# Design review: a nanobody on the DUF7344 domain from Halosimplex

## The target and its site

The target is a DUF7344 domain-containing protein from Halosimplex, a genus of salt-loving archaea. The sequence used here may be one domain of it.

Target sequence: MTVDDEDELDTAFELLADRRRRAVVEFLRAAPRGALELPALVDAVATECEADPDALASSLHHRHLPKLDDAGVVEFDREEGVVSYDSHPLVERCLDVAQSYRSDQWMHRSSKSD

The binder is a nanobody, a single antibody domain that reaches its target mainly through three loops, CDR1, CDR2 and CDR3. Residues are numbered sequentially along each chain as shown, not by an antibody scheme.

Starting binder sequence: QVQLVESGGGLVQAGGSLRLSCAASGSTLSSYWVGWYRQAPGKQREVVATSFRSGYTAYADSVKGRFTISRDNDKNTVDLQMNNLKPEDTADYYCRADLWRGYDLEATYWGQGTQVTVSS

A model of the two together, with the target as the first chain:
Amino acid sequence: MTVDDEDELDTAFELLADRRRRAVVEFLRAAPRGALELPALVDAVATECEADPDALASSLHHRHLPKLDDAGVVEFDREEGVVSYDSHPLVERCLDVAQSYRSDQWMHRSSKSD
Amino acid sequence: QVQLVESGGGLVQAGGSLRLSCAASGSTLSSYWVGWYRQAPGKQREVVATSFRSGYTAYADSVKGRFTISRDNDKNTVDLQMNNLKPEDTADYYCRADLWRGYDLEATYWGQGTQVTVSS
């Protein structure tokens, strides 16, 4: 593992430490073509995650999408209002591990006696 | 515990139609994000159509205008109407349902798949 590989890993962990950023990437991964207009992305995430759409729109537009864009995980076109995701193998692996871990924890909790 | 069962696959002539259905037991699909995926031999699984709880739907470019995803809450199904089928649509088709809790993707469920073969 090179120094550049370690920096990339640190960046991925930092980006994925926020639940909203993880959710955004998961919704974009699930969208055909990997792209959504910002209003559609906000509406989808707010509905699916039961979040306040106005607060979500503000935080995505001003904090989370720029951070994801700066790291090259998404492409955020502010002029056209489109967010797109093209495959990011490291981020995808991290998200898949988190999902697998959460599913295992859910199964164990479901089988636990009180 | 949610179980998904796909049905409606089969052999059809090019230009024909099929309707796939994803039925759930153990929970209601109205609470879930649902997507239809497909995997042709030797290819990666790809998303074909999605149905968000919000009512938003999206389609892969290769099927837009030909496929329609729809929900039937009475039957607890999410269906994929496939019209004007092409040999390129030949694949195993899978239903996926995601349960979100807040911003956490709590669970993802997959069906076992249904085969669609489109002959030329």

Every structure and every outcome below is computed: the verdicts reflect how good the interface is predicted to be, and no experiment stands behind them.

The site is mostly helical, with a loop at A31, P32 and R33. It mixes three kinds of surface. There is a greasy strip around the target's A23, F27, A30, L36, A40 and A44. There are positive charges at R19, R22, R33 and R102, with negative E26 and E48 among them. Near the end of the chain, Q99 and W106 form another patch.

In the starting model, the binder's CDR2 covers much of the greasy strip: F52 rests on F27 and A44, Y56 on L36 and A40. The side chain of R53 hydrogen-bonds to the backbone of T47 and E48. On the framework, D61 forms a salt bridge with the target's R33. CDR3 does the rest. W100 and Y103 sit on the helices, D104 forms salt bridges with R19, R22 and R102, and L105 and E106 face Q99 and W106. From CDR1, W33 lies against A30.

Each step below makes one mutation in the best design so far.

## The CDR1 edge and the CDR3 tip

The first step is S31N, in CDR1. With it in place, the binder appears to match the starting design, which stays the reference. S31 has no steady contact with the target, and neither does N31. Swapping one small polar side chain for another out here gives the model little to respond to.

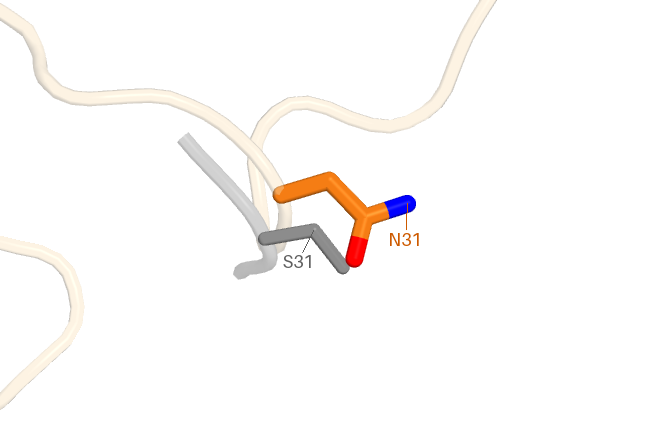
Close-up of S31N, with the old side chain in gray and the new one in orange; no target residue (these would be blue) is close enough to be drawn. Each close-up shows one of several predicted models, with close polar atoms joined by dashes; the description keeps to bonds found in a majority of the models.

The next step is E106L, near the end of CDR3. Its likely effect is that binding gets stronger, so L106 is carried forward. E106 already lies against the target's W106. L106 keeps that contact, and its backbone gains a hydrogen bond to S103. Nearby, the binder's L99 also comes to rest on W106. A plausible reason is that a greasy side chain suits the aromatic W106 better than a charged one.

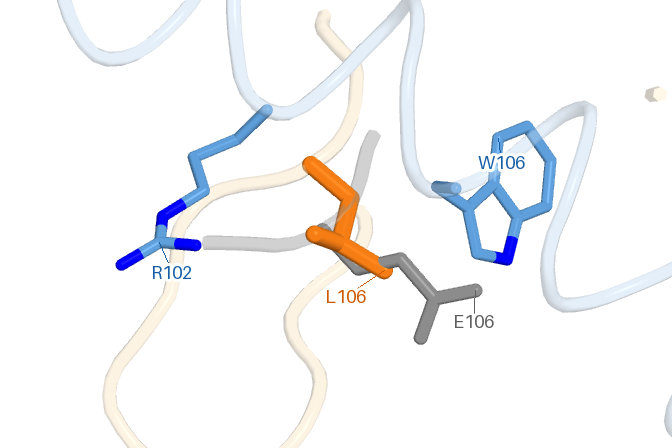
Close-up of E106L beside the target's R102 and W106.

S31N now returns, this time alongside L106. The binder is again predicted to bind as before, and S31 is kept. Both the serine and the asparagine only graze the target's E48. The binder's Q1 picks up a contact with W106, but this brings no predicted gain.

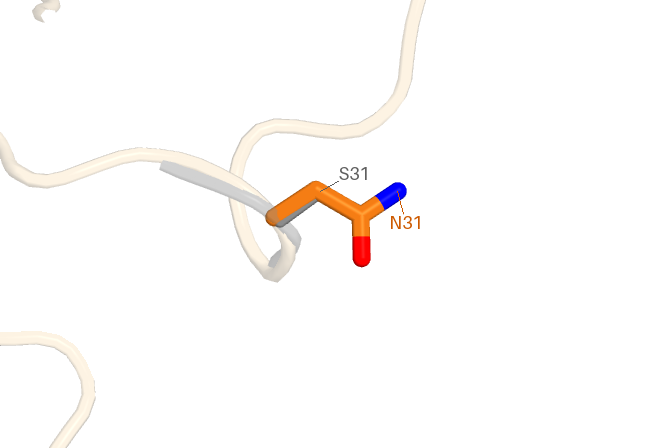
Close-up of S31N in the design carrying L106; no target residue is close enough to be drawn.

## CDR3 along Q99, R102 and W106

L105E changes the neighbor of L106. Against the best design so far, it is predicted to leave a far poorer binder, and L105 stays. The leucine rests on the target's E26 and Q99. With glutamate the model finds no pose it can trust, so there are no new contacts to read. Placing a negative charge close to the target's negative E26 is a likely part of the trouble.

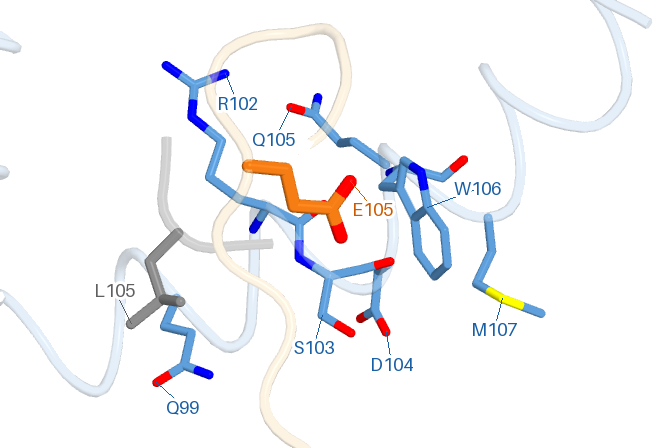
Close-up of L105E, laid onto the earlier design's pose, near the target's Q99, R102 and W106.

L106N revisits the position that has just become leucine. There is reason to expect that it makes binding much weaker, so L106 stays. The asparagine only brushes Q99, R102 and S103. The backbone hydrogen bond to S103 and the contact with W106 both disappear, and the binder's L99 lets go of W106 too. The shorter, polar side chain probably cannot replace leucine's greasy contact.

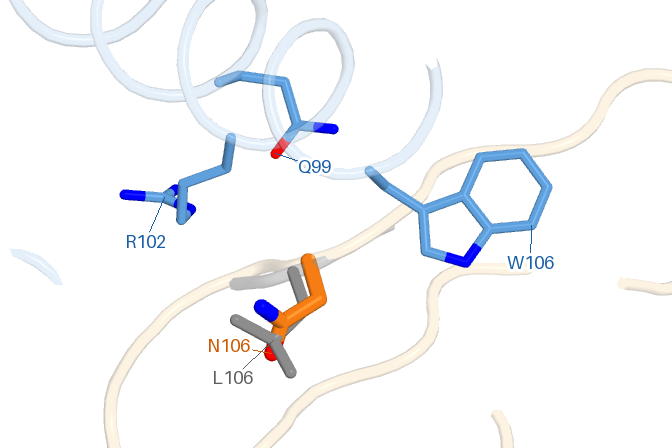
Close-up of L106N near the target's Q99, R102 and W106.

L105N puts a polar but uncharged residue at 105. Its predicted affinity class is unaltered, and L105 is kept. The asparagine gives up the contact with E26, holds on to Q99 and adds a side-chain hydrogen bond to it. Polarity alone seems tolerable here, which fits the idea that the charge is what hurts L105E.

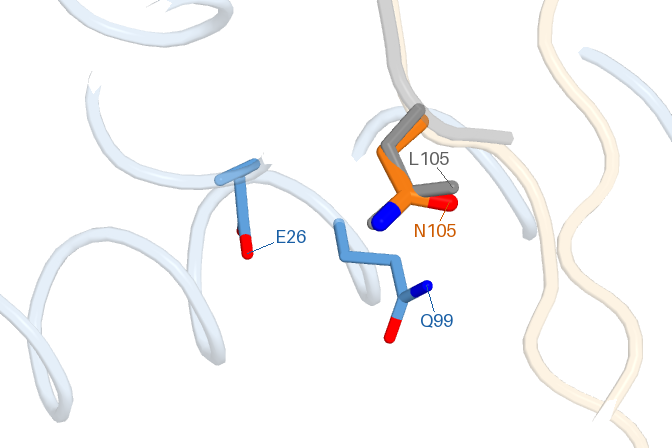
Close-up of L105N beside the target's E26 and Q99.

## CDR1 by E48, CDR2 by L36

Y32H is in CDR1. With it in place, the binder appears to match the best design so far, and Y32 remains. Tyrosine and histidine alike make only marginal contact with the target's E48. The position probably carries too little of the interface for this swap to matter.

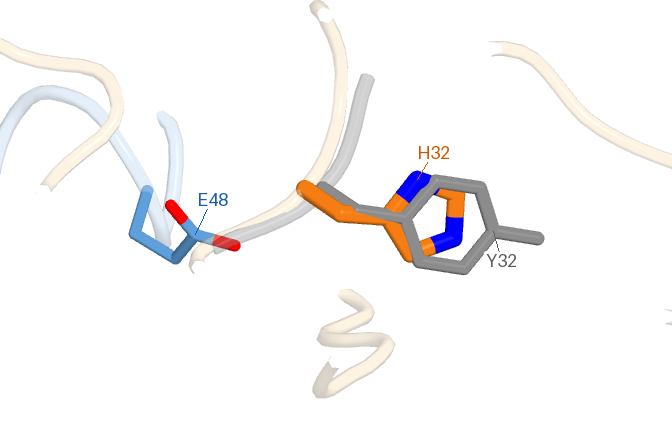
Close-up of Y32H near the target's E48.

Y56F, in CDR2, removes a single hydroxyl group. The likely effect is that binding gets neither stronger nor weaker, and Y56 is retained. Both side chains rest on the target's L36 and A40. The ring appears to do the work here, with the hydroxyl contributing little.

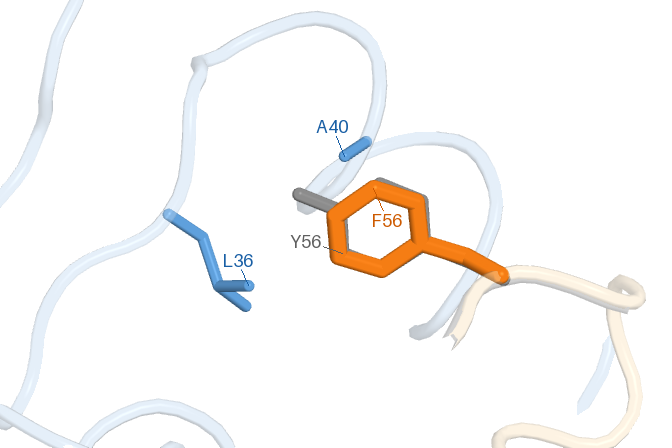
Close-up of Y56F over the target's L36 and A40.

## CDR3 from the W106 end to the arginines

L106Q tries a longer polar side chain at 106. The binder is now predicted to bind the target less readily, so leucine stays. Glutamine has only loose contact with Q99, R102, S103 and W106, and the backbone hydrogen bond to S103 is gone. Like asparagine, it is polar where a greasy side chain seems to be favored, though the predicted loss is smaller.

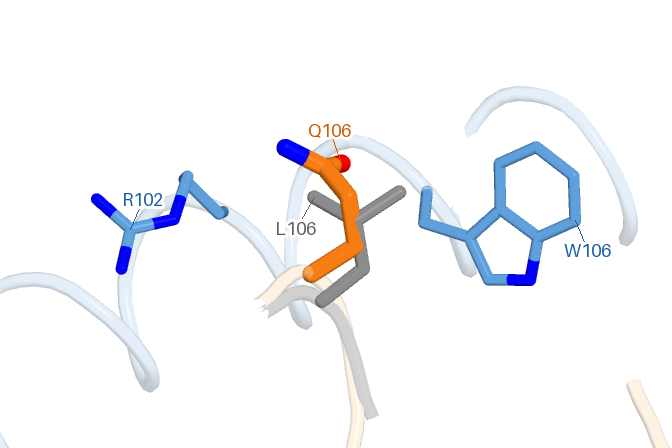
Close-up of L106Q near the target's R102 and W106.

D104E keeps the negative charge and lengthens the side chain. Against the best design so far, it is predicted to leave a poorer binder, and D104 stays. The aspartate forms salt bridges with the target's R19, R22 and R102. The glutamate keeps those with R19 and R102 but loses R22, and the backbone of L106 drops its bond to S103. The extra length probably fits this cluster of arginines less well.

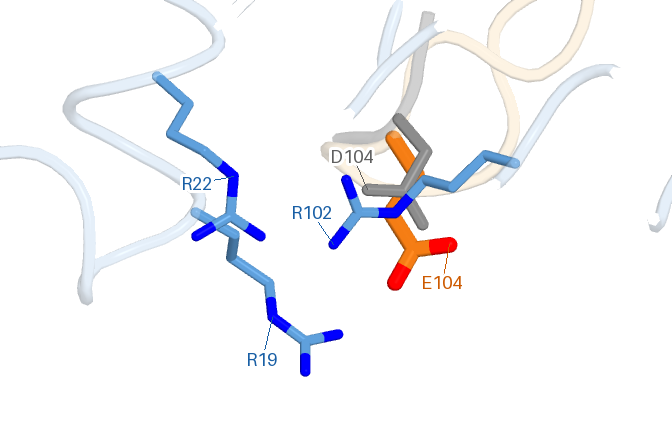
Close-up of D104E among the target's R19, R22 and R102.

D98Y is at the start of CDR3. There is reason to expect that it makes binding stronger, and Y98 is carried forward with L106. D98 merely skims the target's E48, while Y98 settles on A30. Elsewhere, the binder's R101 reaches W106 and the backbone of L106 bonds to Q99, while R53 loses its hydrogen bond to the backbone of T47. The new contact between the aromatic ring and A30 is a reasonable explanation, though the other shifts may contribute.

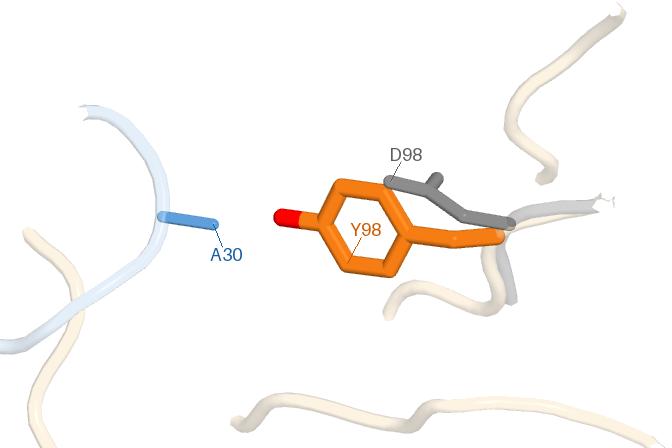
Close-up of D98Y beside the target's A30.

Y103M replaces an aromatic residue in the middle of CDR3 with a flexible greasy one. Its predicted affinity class is compromised, so Y103 stays. The tyrosine lies across the target's R19, R20, V45, C49 and A51. The methionine keeps R19, R20 and C49 but misses V45 and A51. W33 gains a hydrogen bond to E48, yet that does not make up the predicted loss. The broad aromatic ring probably covers this surface better.

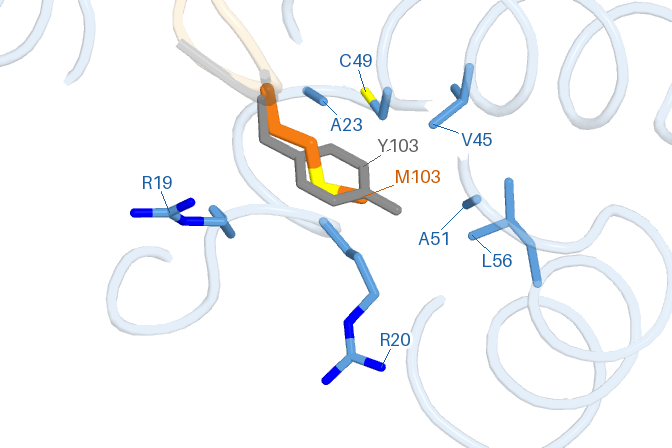
Close-up of Y103M over the target's R19, R20, V45, C49 and A51.

## CDR2 against the A30 loop and the greasy strip

T50Y puts a large ring in place of a small side chain at the start of CDR2. With it, the binder appears to fall far short of the best design so far, and T50 remains. The threonine side chain hydrogen-bonds to the backbone of the target's A30. The tyrosine version has no pose that can be relied on. Its bulk is the likeliest problem.

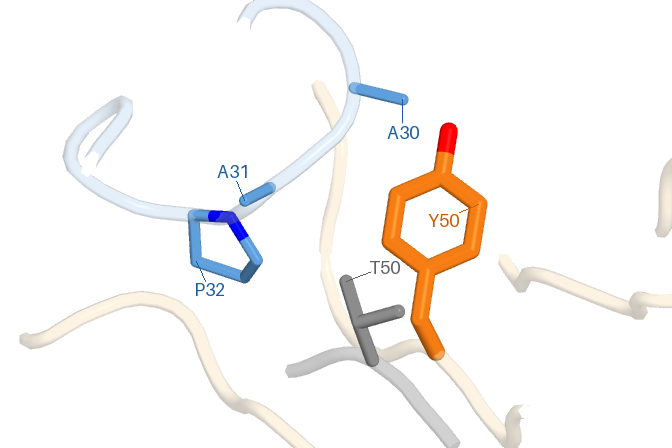
Close-up of T50Y near the target's A30, A31 and P32.

F52Y adds one hydroxyl group to a phenylalanine. The likely effect is that binding gets much weaker, so F52 stays. The phenylalanine sits on F27, L36 and A44. In the tyrosine model the binder takes up a different pose, and residue 52 lands on V42, D43 and P53 instead. The added polar group may be unwelcome in so greasy a spot, but with the whole pose changed this is only a tentative reading.

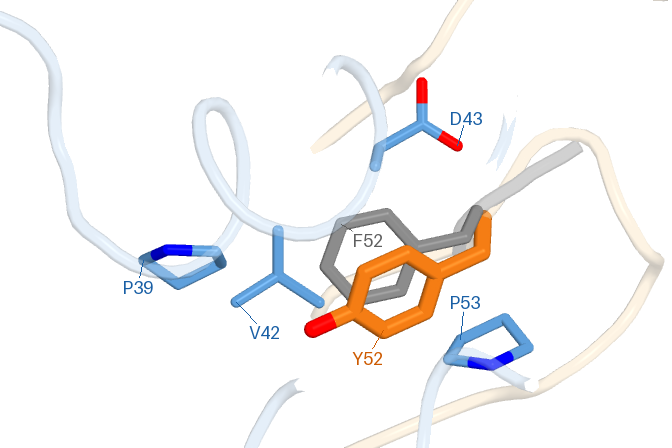
Close-up of F52Y, with the old binder laid onto the new pose, near the target's V42, D43 and P53.

## CDR3 and CDR1 from A30 to W106

Y98F strips the hydroxyl from the newly placed tyrosine. The binder is predicted to bind the target as before, and Y98 is kept. Both rings rest on the target's A30. The binder's T50 loses its hydrogen bond to the backbone of A30 and R101 comes away from W106, yet the prediction holds steady. The ring, not its hydroxyl, seems to be what counts at 98.

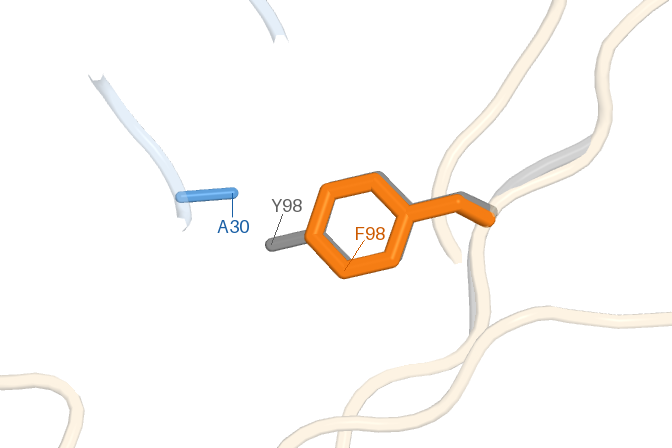
Close-up of Y98F beside the target's A30.

G102F gives a large side chain to a residue that has none. Against the best design so far, it is predicted to leave a far poorer binder, and the glycine stays. G102 lightly touches the target's E48 and C49. F102 does much the same and reaches E50 as well, so the listed contacts do not account for so large a drop. Crowding by the added bulk is a possible cause.

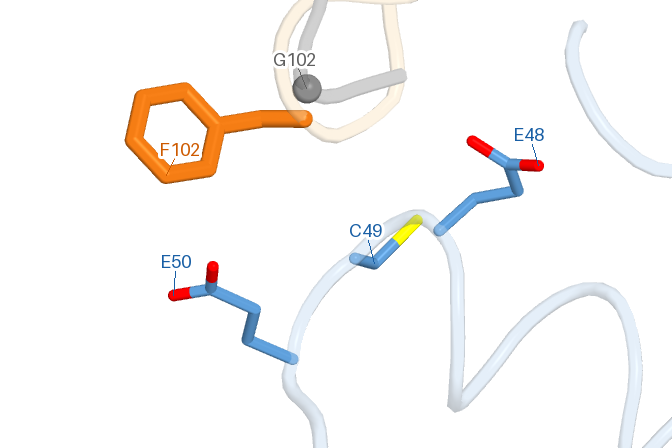
Close-up of G102F near the target's E48, C49 and E50.

W33P swaps a large aromatic residue in CDR1 for a compact, rigid one. There is reason to expect that it makes binding stronger, and P33 is carried forward with L106 and Y98. The tryptophan rests on F27 and A30, whereas the proline lies against E48. The binder's R53 also loses a contact with E48, and the backbone of L106 loses its hydrogen bond to Q99. On contacts alone this looks like a loss, so they do not explain the predicted gain.

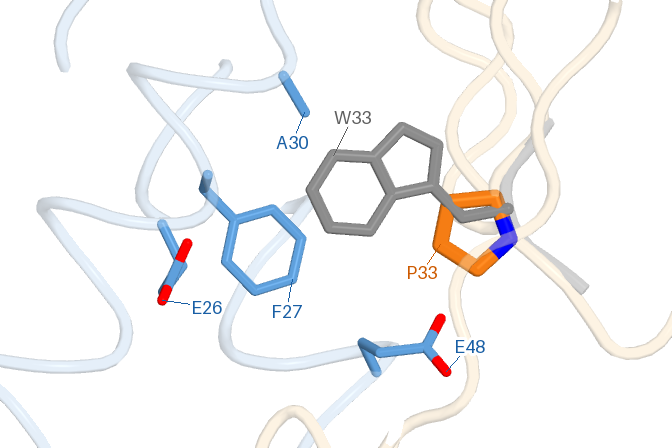
Close-up of W33P near the target's F27, A30 and E48.

G102Y brings another large ring to position 102. Its predicted affinity class is badly compromised, and G102 stays. The glycine's light touch on E48 and C49 gives way to a model with no trustworthy placement. As with phenylalanine, the simplest inference is that this spot has no room for a big side chain.

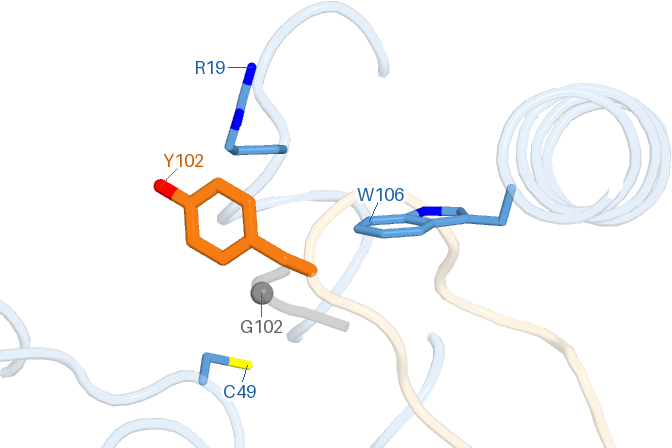
Close-up of G102Y, laid onto the earlier design's pose, near the target's R19, C49 and W106.

R101W replaces a positively charged residue with a bulky aromatic one. With it in place, the binder appears to underperform the best design so far by a wide margin, so R101 stays. The arginine rests on the target's W106. The tryptophan model gives no pose firm enough to interpret, and the contacts cannot say whether lost charge or changed shape is to blame.

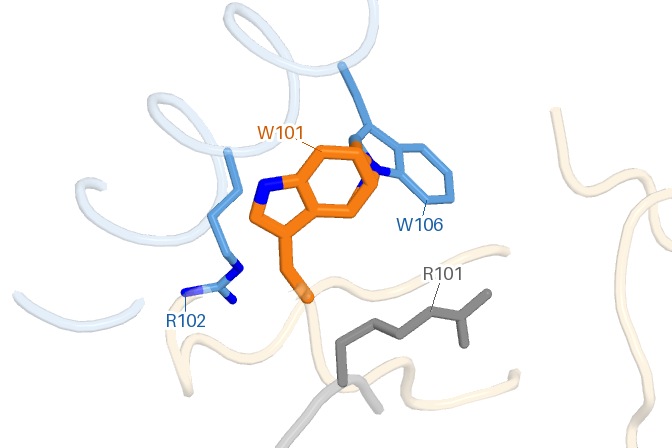
Close-up of R101W near the target's R102 and W106.

## The resulting design

The overall best is the starting nanobody with E106L + D98Y + W33P. It is predicted to be a far better binder than the start, with a confidently modelled interface.

Best binder sequence: QVQLVESGGGLVQAGGSLRLSCAASGSTLSSYPVGWYRQAPGKQREVVATSFRSGYTAYADSVKGRFTISRDNDKNTVDLQMNNLKPEDTADYYCRAYLWRGYDLLATYWGQGTQVTVSS

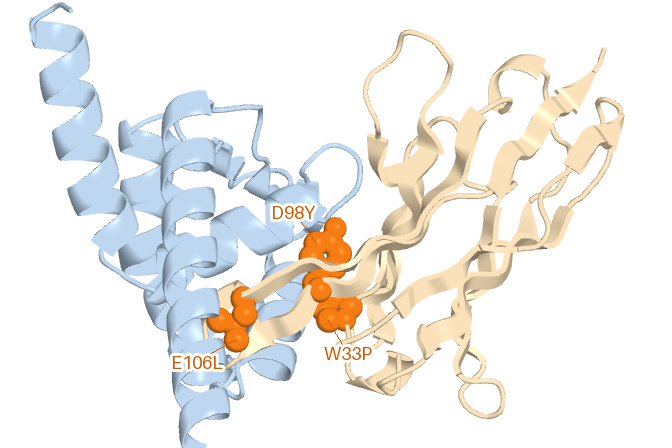
The whole final complex, with the target in pale blue, the binder in pale orange and the side chains that differ from the start as orange spheres.

## What this target wants from a binder

The predictions favor a greasy end to CDR3. At 106, leucine against the target's W106 does better than glutamate, asparagine or glutamine. At 105, leucine and asparagine are predicted to serve equally well, but glutamate, close to the target's E26, is one to avoid.

The arginine cluster at R19, R22 and R102 calls for a negative charge on a short side chain. Aspartate at 104 is favored over glutamate. Beside it, tyrosine at 103 is favored over methionine, probably for its broad ring.

Along the greasy strip, position 98 favors an aromatic ring against A30, and tyrosine and phenylalanine look interchangeable. The same pair is interchangeable at 56, over L36 and A40, but not at 52, where phenylalanine is strongly favored and tyrosine shifts the whole pose.

Space matters as much as contact. The predictions favor keeping glycine at 102, where both large rings tried do badly, and threonine at 50, where tyrosine does. Arginine at 101 is also worth keeping, although only tryptophan has been tried in its place.

Proline at 33 is favored over tryptophan, but the contacts give no clear reason, so it is a result to keep rather than a rule to extend. Positions 31 and 32 sit at the margin, and the swaps tried there change nothing in the predictions. New mutations are better spent where the binder already meets the target closely, with care over added bulk and over negative charge near E26.